# An antibody Fv against a transposase strand and helix

A lone glutamine sits midway along a glutamate-rich strand of the target, a transposase or possibly one domain of it. Alongside, a helix offers a more hydrophobic surface. All structures and binding outcomes here are predictions, with no affinity measurements behind them.

Target: MSAAAETLISLLLPEGILDYFELTQVEKEGKMLNIYLEEKNIAPDGYSNKDLESKGFFPEVSIQDFPIRGQKVALCIKRRRWTVKKTGEIISRDWDLVRKGARMTTEFGLFLKGIFG

Starting Fv: VH: EVQLVESGGGLVQPGGSLRLSCAASGFLILLASENWVRQAPGKGLEWVGEIKIIVLLQTTHYAESVKGRFTISRDDSKNSLYLQMNSLKTEDTAVYYCARVRLRLVNGKITQGKTSPWGQGTTVTVSS VL: DIVMTQTPLSLSVTPGQPASISCKSSQSLLNSNGITYLNWVLQKPGQSPQRLIYEVSNRASGVPDRFSGSGSGTDFTLKISRVEAEDVGVYYCMQYLNGRTFGQGTKLEIK

In silico complex, binder last:
Amino acid sequence: MSAAAETLISLLLPEGILDYFELTQVEKEGKMLNIYLEEKNIAPDGYSNKDLESKGFFPEVSIQDFPIRGQKVALCIKRRRWTVKKTGEIISRDWDLVRKGARMTTEFGLFLKGIFG
Amino acid sequence: EVQLVESGGGLVQPGGSLRLSCAASGFLILLASENWVRQAPGKGLEWVGEIKIIVLLQTTHYAESVKGRFTISRDDSKNSLYLQMNSLKTEDTAVYYCARVRLRLVNGKITQGKTSPWGQGTTVTVSS
Amino acid sequence: DIVMTQTPLSLSVTPGQPASISCKSSQSLLNSNGITYLNWVLQKPGQSPQRLIYEVSNRASGVPDRFSGSGSGTDFTLKISRVEAEDVGVYYCMQYLNGRTFGQGTKLEIK
Repeated sequence: MSAAAETLISLLLPEGILDYFELTQVEKEGKMLNIYLEEKNIAPDGYSNKDLESKGFFPEVSIQDFPIRGQKVALCIKRRRWTVKKTGEIISRDWDLVRKGARMTTEFGLFLKGIFG
Repeated sequence: EVQLVESGGGLVQPGGSLRLSCAASGFLILLASENWVRQAPGKGLEWVGEIKIIVLLQTTHYAESVKGRFTISRDDSKNSLYLQMNSLKTEDTAVYYCARVRLRLVNGKITQGKTSPWGQGTTVTVSS
Repeated sequence: DIVMTQTPLSLSVTPGQPASISCKSSQSLLNSNGITYLNWVLQKPGQSPQRLIYEVSNRASGVPDRFSGSGSGTDFTLKISRVEAEDVGVYYCMQYLNGRTFGQGTKLEIK
């Protein structure tokens, strides 16, 4: 059940995205399928989770994806912010570094391009 | 908040059939467990069954007391949950509630998230 | 089927005093994913049921901090540190590891 469900869900998403995001909801709005994703509370490279405190999310970004069986698909993405406990600095994940990593796929690259423009 | 409204209850004779509806406000949710729970007069809560929706996959599960007689289904176009009740018995007399639990995918596992408020219920009376 | 057994079935409490409700399951509610599938539900007089506690010890939104849940495996407890008049109703434990099964309910009354 869980493995089959996970496989089916991942077919709707850019390959690799679930390494960084949690799926929080799927809604159907008319002929639009809205897929909601929140960035995991896992420290960006160069930090330990113990040194950070989650500082909520940036405003949600909606990215059009390829249609599925004639239904338009939007990925509704919330990226996370952290506070560095020692300095008070607000940080976020460096997606350019993620893009250069071995886990980058063409689909995930298109997703990142949609976020950054 | 999403509202759930049950309807379709009434008086029916033993052996009869009845179909209950649960209409949900808001958008159609494709990552949820949607449940029927009943309460006989003066008695506690009894789970009747669920339909679990994981995007394209739908599965049903029923309490032993209703297996083979009750069927849960969903009409996505009406954002509605149904309970088809056949071969009704006097012990099926109860207030029937629908309840919804949102699901999440966290680290490859389906987990429970936020619930919707329960509906007000619809009354089914099975008597001669 | 997983059987849920509550004790006591009825509880009369002076306002401001604590209350404790026990719930036992016929088998462990701990899943291999590390989650224990036990909720507490309250039905106030004349109202639909509402979730109080999920996953043993987590308070649902809007539930006062005087409510707390604890336990593991097969033994669980709901505590109310200071009972108030608005707390009257019937409290149910519910497992959701395999299907869902409610306990018999515990009726909480004032005085």

The prefixes H: and L: denote the antibody's heavy and light chains, and target residues have no prefix. Numbering is sequential along each chain.

At the start, the heavy chain makes the contacts. CDR-H1 forms backbone hydrogen bonds with Val26 and Lys28, beside that glutamine, Gln25. CDR-H3 bonds to the same strand at Leu23, and CDR-H2 meets the helix. Each design mutates the best one so far, called the working design.

## The leucines along the strand

The first design combines H:L30Y and H:S33T in CDR-H1. H:Leu30 lies against Val26 and shares a backbone hydrogen bond with it, while H:Ser33 has no lasting target contact. Predicted affinity falls, and both mutations are dropped. The Fv can no longer be placed reliably. Tyrosine may be too bulky here, but its effect cannot be separated from threonine's.

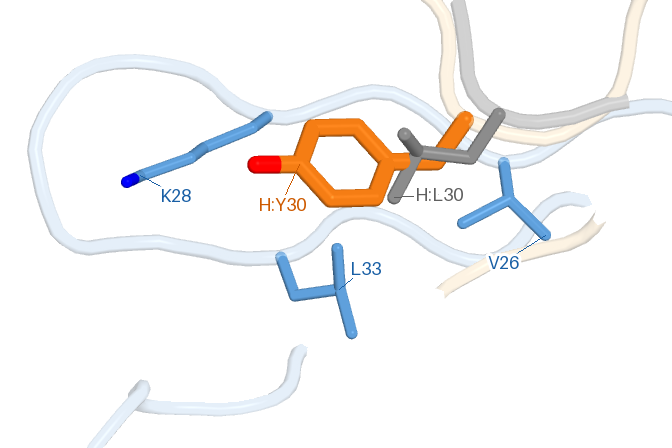
H:L30Y near Val26, Lys28 and Leu33, with the old side chain gray, the new one orange and target residues blue. These views use one predicted model apiece and draw its polar contacts as dashes; the text goes by what most predictions agree on, which may be fewer bonds.

H:L105T changes a CDR-H3 leucine that touches Ile9 and Leu23 and bonds to the Leu23 backbone. The modelled interaction gets weaker, so leucine stays. No dependable binding geometry emerges, suggesting that in this background a small polar residue cannot replace the hydrophobic link between helix and strand.

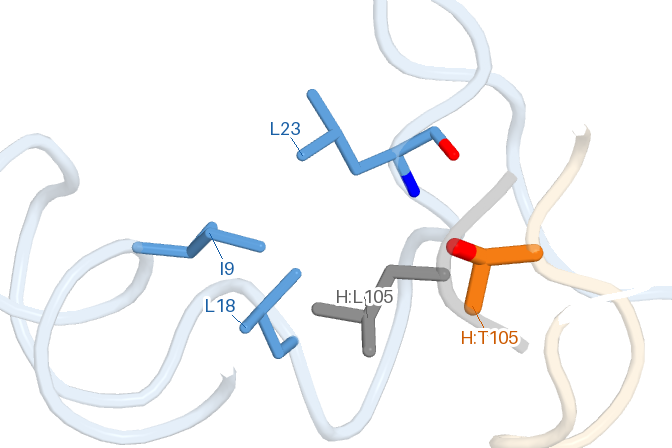
H:L105T overlaid on the earlier pose, with Ile9, Leu18 and Leu23.

Next, H:L31P accompanies H:V55T. H:Leu31 rests against Leu23 and Gln25, and H:Val55, in CDR-H2, against Leu12. The calculation disfavors the pair, which is discarded. The new contacts are uncertain. Proline could distort the loop, or threonine could bring a hydroxyl into a nonpolar patch.

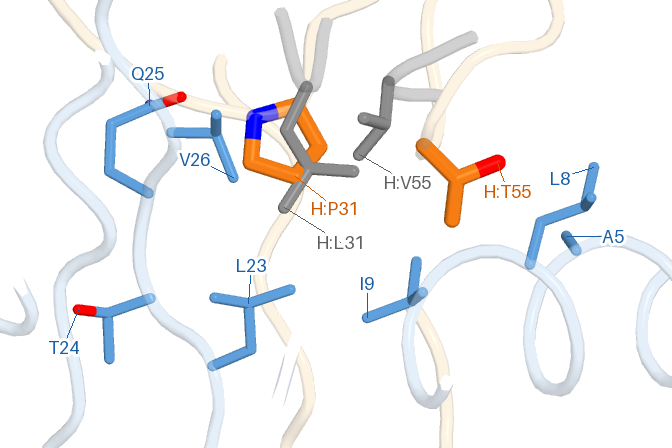
H:L31P and H:V55T overlaid on the earlier pose, with Ala5, Leu8, Ile9 and Leu23 through Val26.

H:L31S replaces the same leucine, together with H:V106R at a CDR-H3 valine touching Glu22. Predicted affinity is lower, and neither is kept. Arginine might seem a natural partner for glutamate, but the model finds no trustworthy arrangement. Both designs that remove H:Leu31 fare worse, which suggests its bulk matters, although neither isolates it.

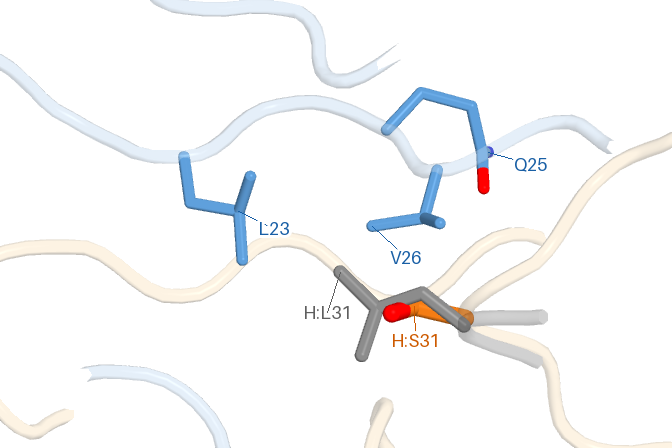
H:L31S overlaid on the earlier pose, with Leu23, Gln25 and Val26.

H:L28R alters the CDR-H1 leucine that lies along Lys28 and pairs with its backbone. This mutation is expected to hurt and is set aside. The complex is too uncertain to read, but repulsion between arginine and lysine is a plausible cause.

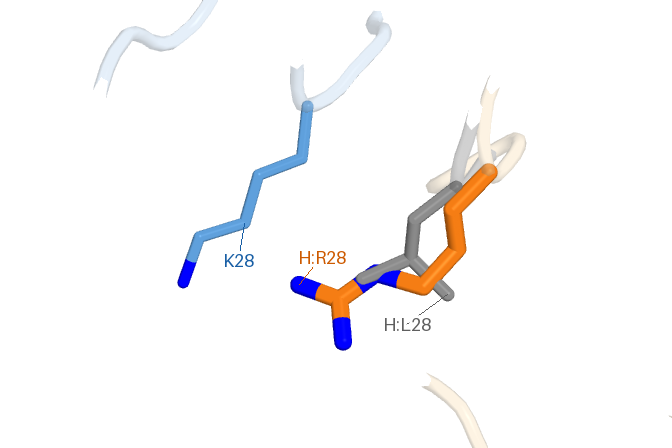
H:L28R beside Lys28.

## The target's N-terminus and the middle of the strand

H:T59S removes a methyl group from a CDR-H2 threonine touching Met1. Predicted affinity is about the same, and the starting sequence remains the working design. Serine makes no persistent contact, so the original one probably contributes little.

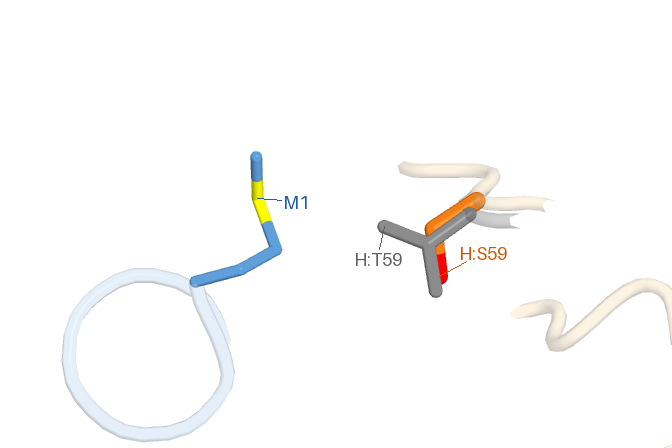
H:T59S beside Met1.

H:I29Q replaces a CDR-H1 isoleucine that leans on Gln25. Predicted affinity rises sharply, and this becomes the working design. Glutamine still lies against Gln25 and adds hydrogen bonds to it and to Glu27. Its amide probably satisfies polar groups that a hydrocarbon could only cover.

The surroundings shift too. H:Leu31 trades Gln25 for Val26, H:Val55 also reaches Val26, and H:Leu56 meets Arg69, while H:Arg102 loses its salt bridge to Glu27.

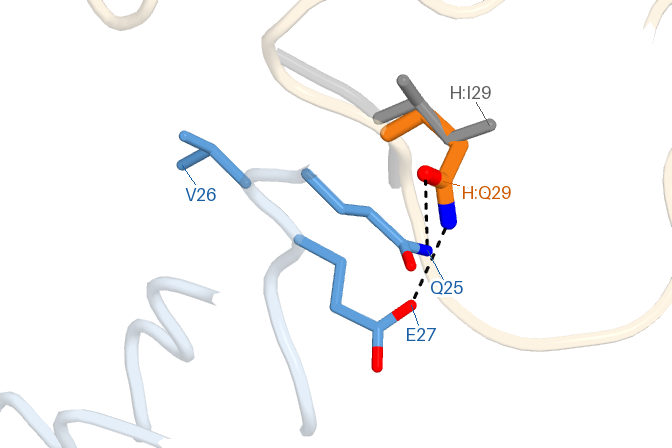
H:I29Q with Gln25, Val26 and Glu27.

H:L105V shortens the CDR-H3 leucine, which now touches Glu6 as well as Ile9 and Leu23. The modelled interaction is essentially unchanged, and leucine is retained. Valine preserves the Ile9 and Leu23 contacts and the backbone bond, while H:Ile110 gains contact with Ile9. A smaller nonpolar residue seems sufficient, perhaps because this neighbor compensates.

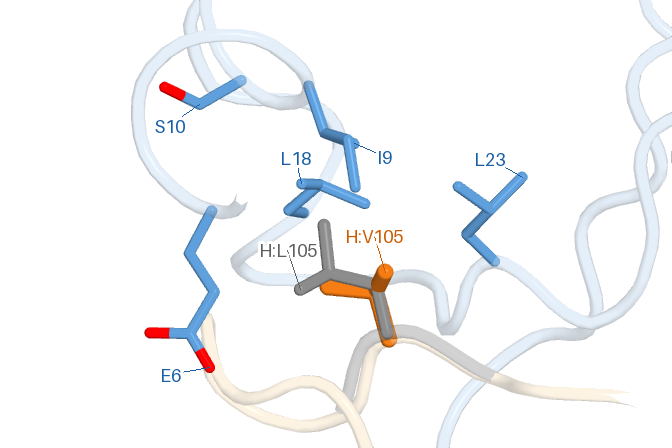
H:L105V with Glu6, Ile9, Ser10, Leu18 and Leu23.

H:L28S and H:Q29L together change the leucine alongside Lys28 and the glutamine bonded to Gln25 and Glu27. Predicted affinity falls steeply, and both are rejected. No reliable complex is found. Leucine cannot make the amide's hydrogen bonds, and serine offers little surface to the lysine, so either or both could be responsible.

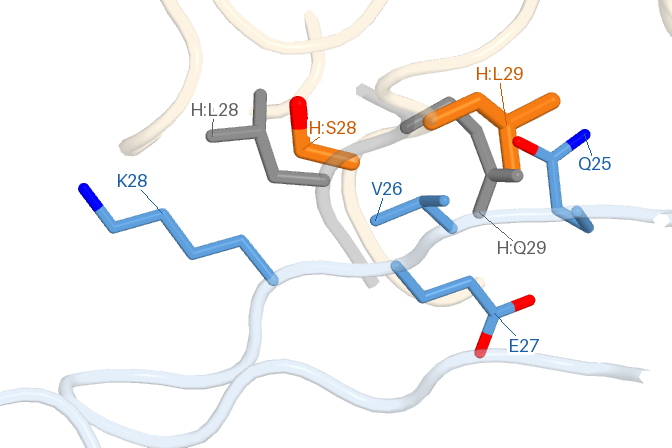
H:L28S and H:Q29L with Gln25 through Lys28.

## Charged residues around the site

H:N107E replaces a CDR-H3 asparagine that hydrogen-bonds to Lys40, in a target loop. The calculation disfavors it, so asparagine stays. Glutamate does form a salt bridge with Lys40, and the contacts alone do not explain the result. The cost of desolvating a charge, or repulsion from Glu22 and Glu38, may outweigh that bridge.

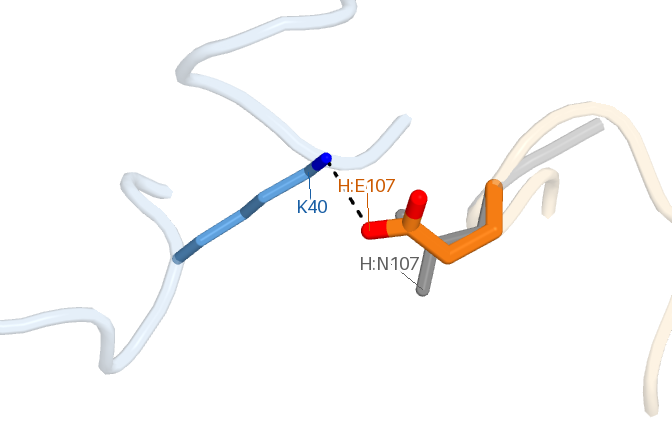
H:N107E beside Lys40.

In CDR-H2, H:L56V trims the leucine resting on Arg69. Predicted affinity hardly moves, and the working design stands. Valine only grazes Leu8, and H:Val55 loses Val26, suggesting that neither lost contact carries much weight.

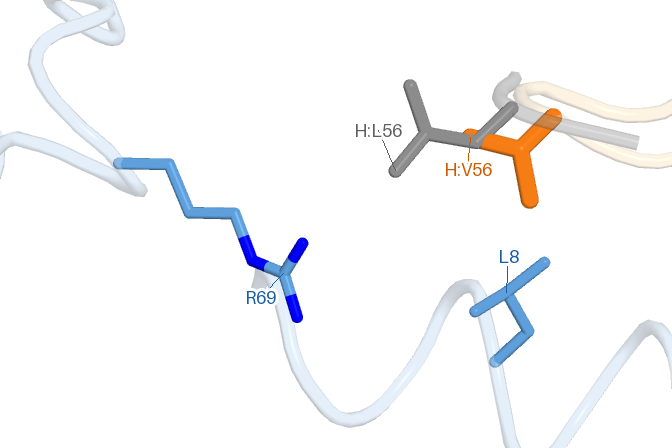
H:L56V with Leu8 and Arg69.

Another design pairs H:Q29K with H:R102T. H:Gln29 bonds to Gln25 and Glu27, while H:Arg102, in CDR-H3, now lies against Gln25 and hydrogen-bonds to it. The modelled interaction gets weaker, and neither mutation is carried forward. Lysine forms a salt bridge to Glu27, but threonine has no stable partner and H:Leu56 leaves Arg69. Both positions let go of Gln25, which probably costs more than the charge pair returns.

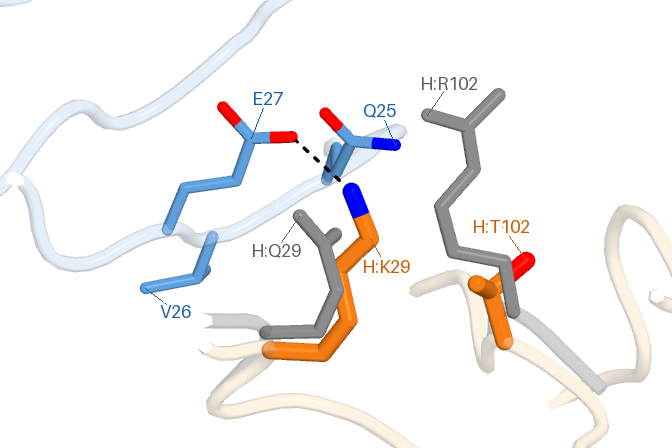
H:Q29K and H:R102T with Gln25, Val26 and Glu27.

## The ends of the strand

H:F27N comes with H:T59F. H:Phe27, in CDR-H1, lies over Glu27 and Glu29, while H:Thr59 now just brushes Met1. Predicted affinity is higher, and both join the working design. Asparagine keeps contact with both glutamates and adds a hydrogen bond to Glu27, and the new phenylalanine settles against Met1. An amide plausibly suits the acids, as a ring suits methionine, but neither mutation can be credited alone.

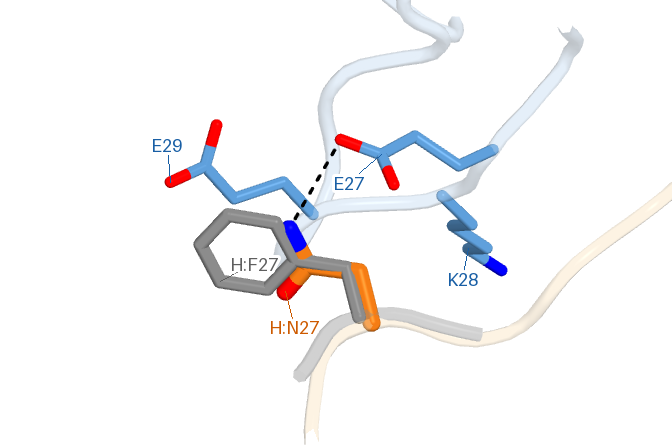
H:F27N with Glu27, Lys28 and Glu29.

In CDR-H3, H:L105T is combined with H:I110L. H:Leu105 touches Glu6, Ile9 and Leu23, and H:Ile110 contacts Glu6, partly through a backbone hydrogen bond. The modelled interaction gets stronger, and both are adopted. Threonine keeps the backbone pairing with Leu23 and adds hydrogen bonds to Glu22 and the Leu23 backbone, while H:Leu110 preserves the Glu6 contacts. H:Val55 gains Leu12, and H:Asn107 exchanges its Lys40 bond for a backbone bond to Glu22. That glutamate loses its salt bridge with H:Arg104 and its contact with H:Val106.

H:L105T alone lowers predicted affinity in the starting sequence, so context appears to matter. H:Leu110, the mutations adopted earlier, or both may allow threonine's polar bonds to form.

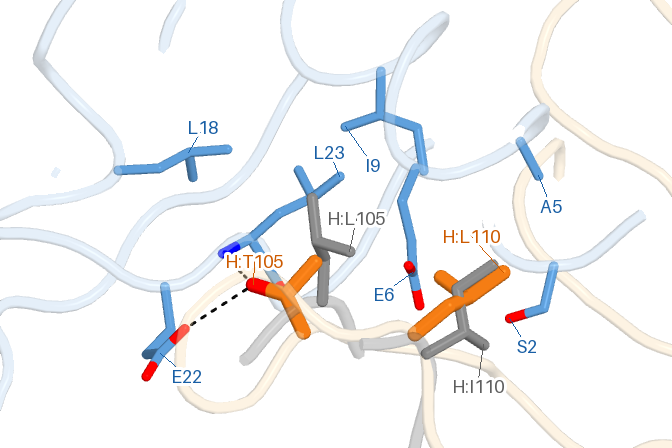
H:L105T and H:I110L with target residues including Glu6, Ile9, Glu22 and Leu23.

## The whole interface

The best design carries H:F27N, H:I29Q, H:T59F, H:L105T and H:I110L. Its predicted affinity is far higher than at the start, although the interface is modelled with only moderate confidence.

Final Fv: VH: EVQLVESGGGLVQPGGSLRLSCAASGNLQLLASENWVRQAPGKGLEWVGEIKIIVLLQFTHYAESVKGRFTISRDDSKNSLYLQMNSLKTEDTAVYYCARVRLRTVNGKLTQGKTSPWGQGTTVTVSS VL: DIVMTQTPLSLSVTPGQPASISCKSSQSLLNSNGITYLNWVLQKPGQSPQRLIYEVSNRASGVPDRFSGSGSGTDFTLKISRVEAEDVGVYYCMQYLNGRTFGQGTKLEIK

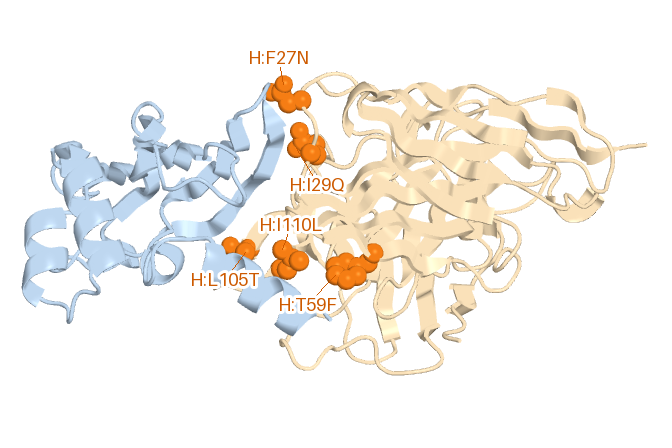
The final complex, with the target pale blue, the binder pale orange and mutated side chains as orange spheres.

The predictions favor a binder that pairs with the strand's backbone through H:28, H:30 and H:105, and meets its polar side chains with hydrogen bonds. The clearest preference is glutamine at H:29, facing Gln25 and Glu27, with H:Arg102 also holding Gln25. Asparagine at H:27 is favored together with phenylalanine at H:59, though the ring's Met1 contact does not persist in the final model. H:105 accepts leucine or valine, and threonine is favored only in the later background with H:Leu110.

Around these bonds, the calculations favor keeping leucines at H:28, H:30 and H:31, with a nonpolar CDR-H2 against the helix. They disfavor arginine facing Lys28, hydrocarbon side chains at H:29, and the tested exchanges of hydrogen bonds for salt bridges at Lys40 and Glu27.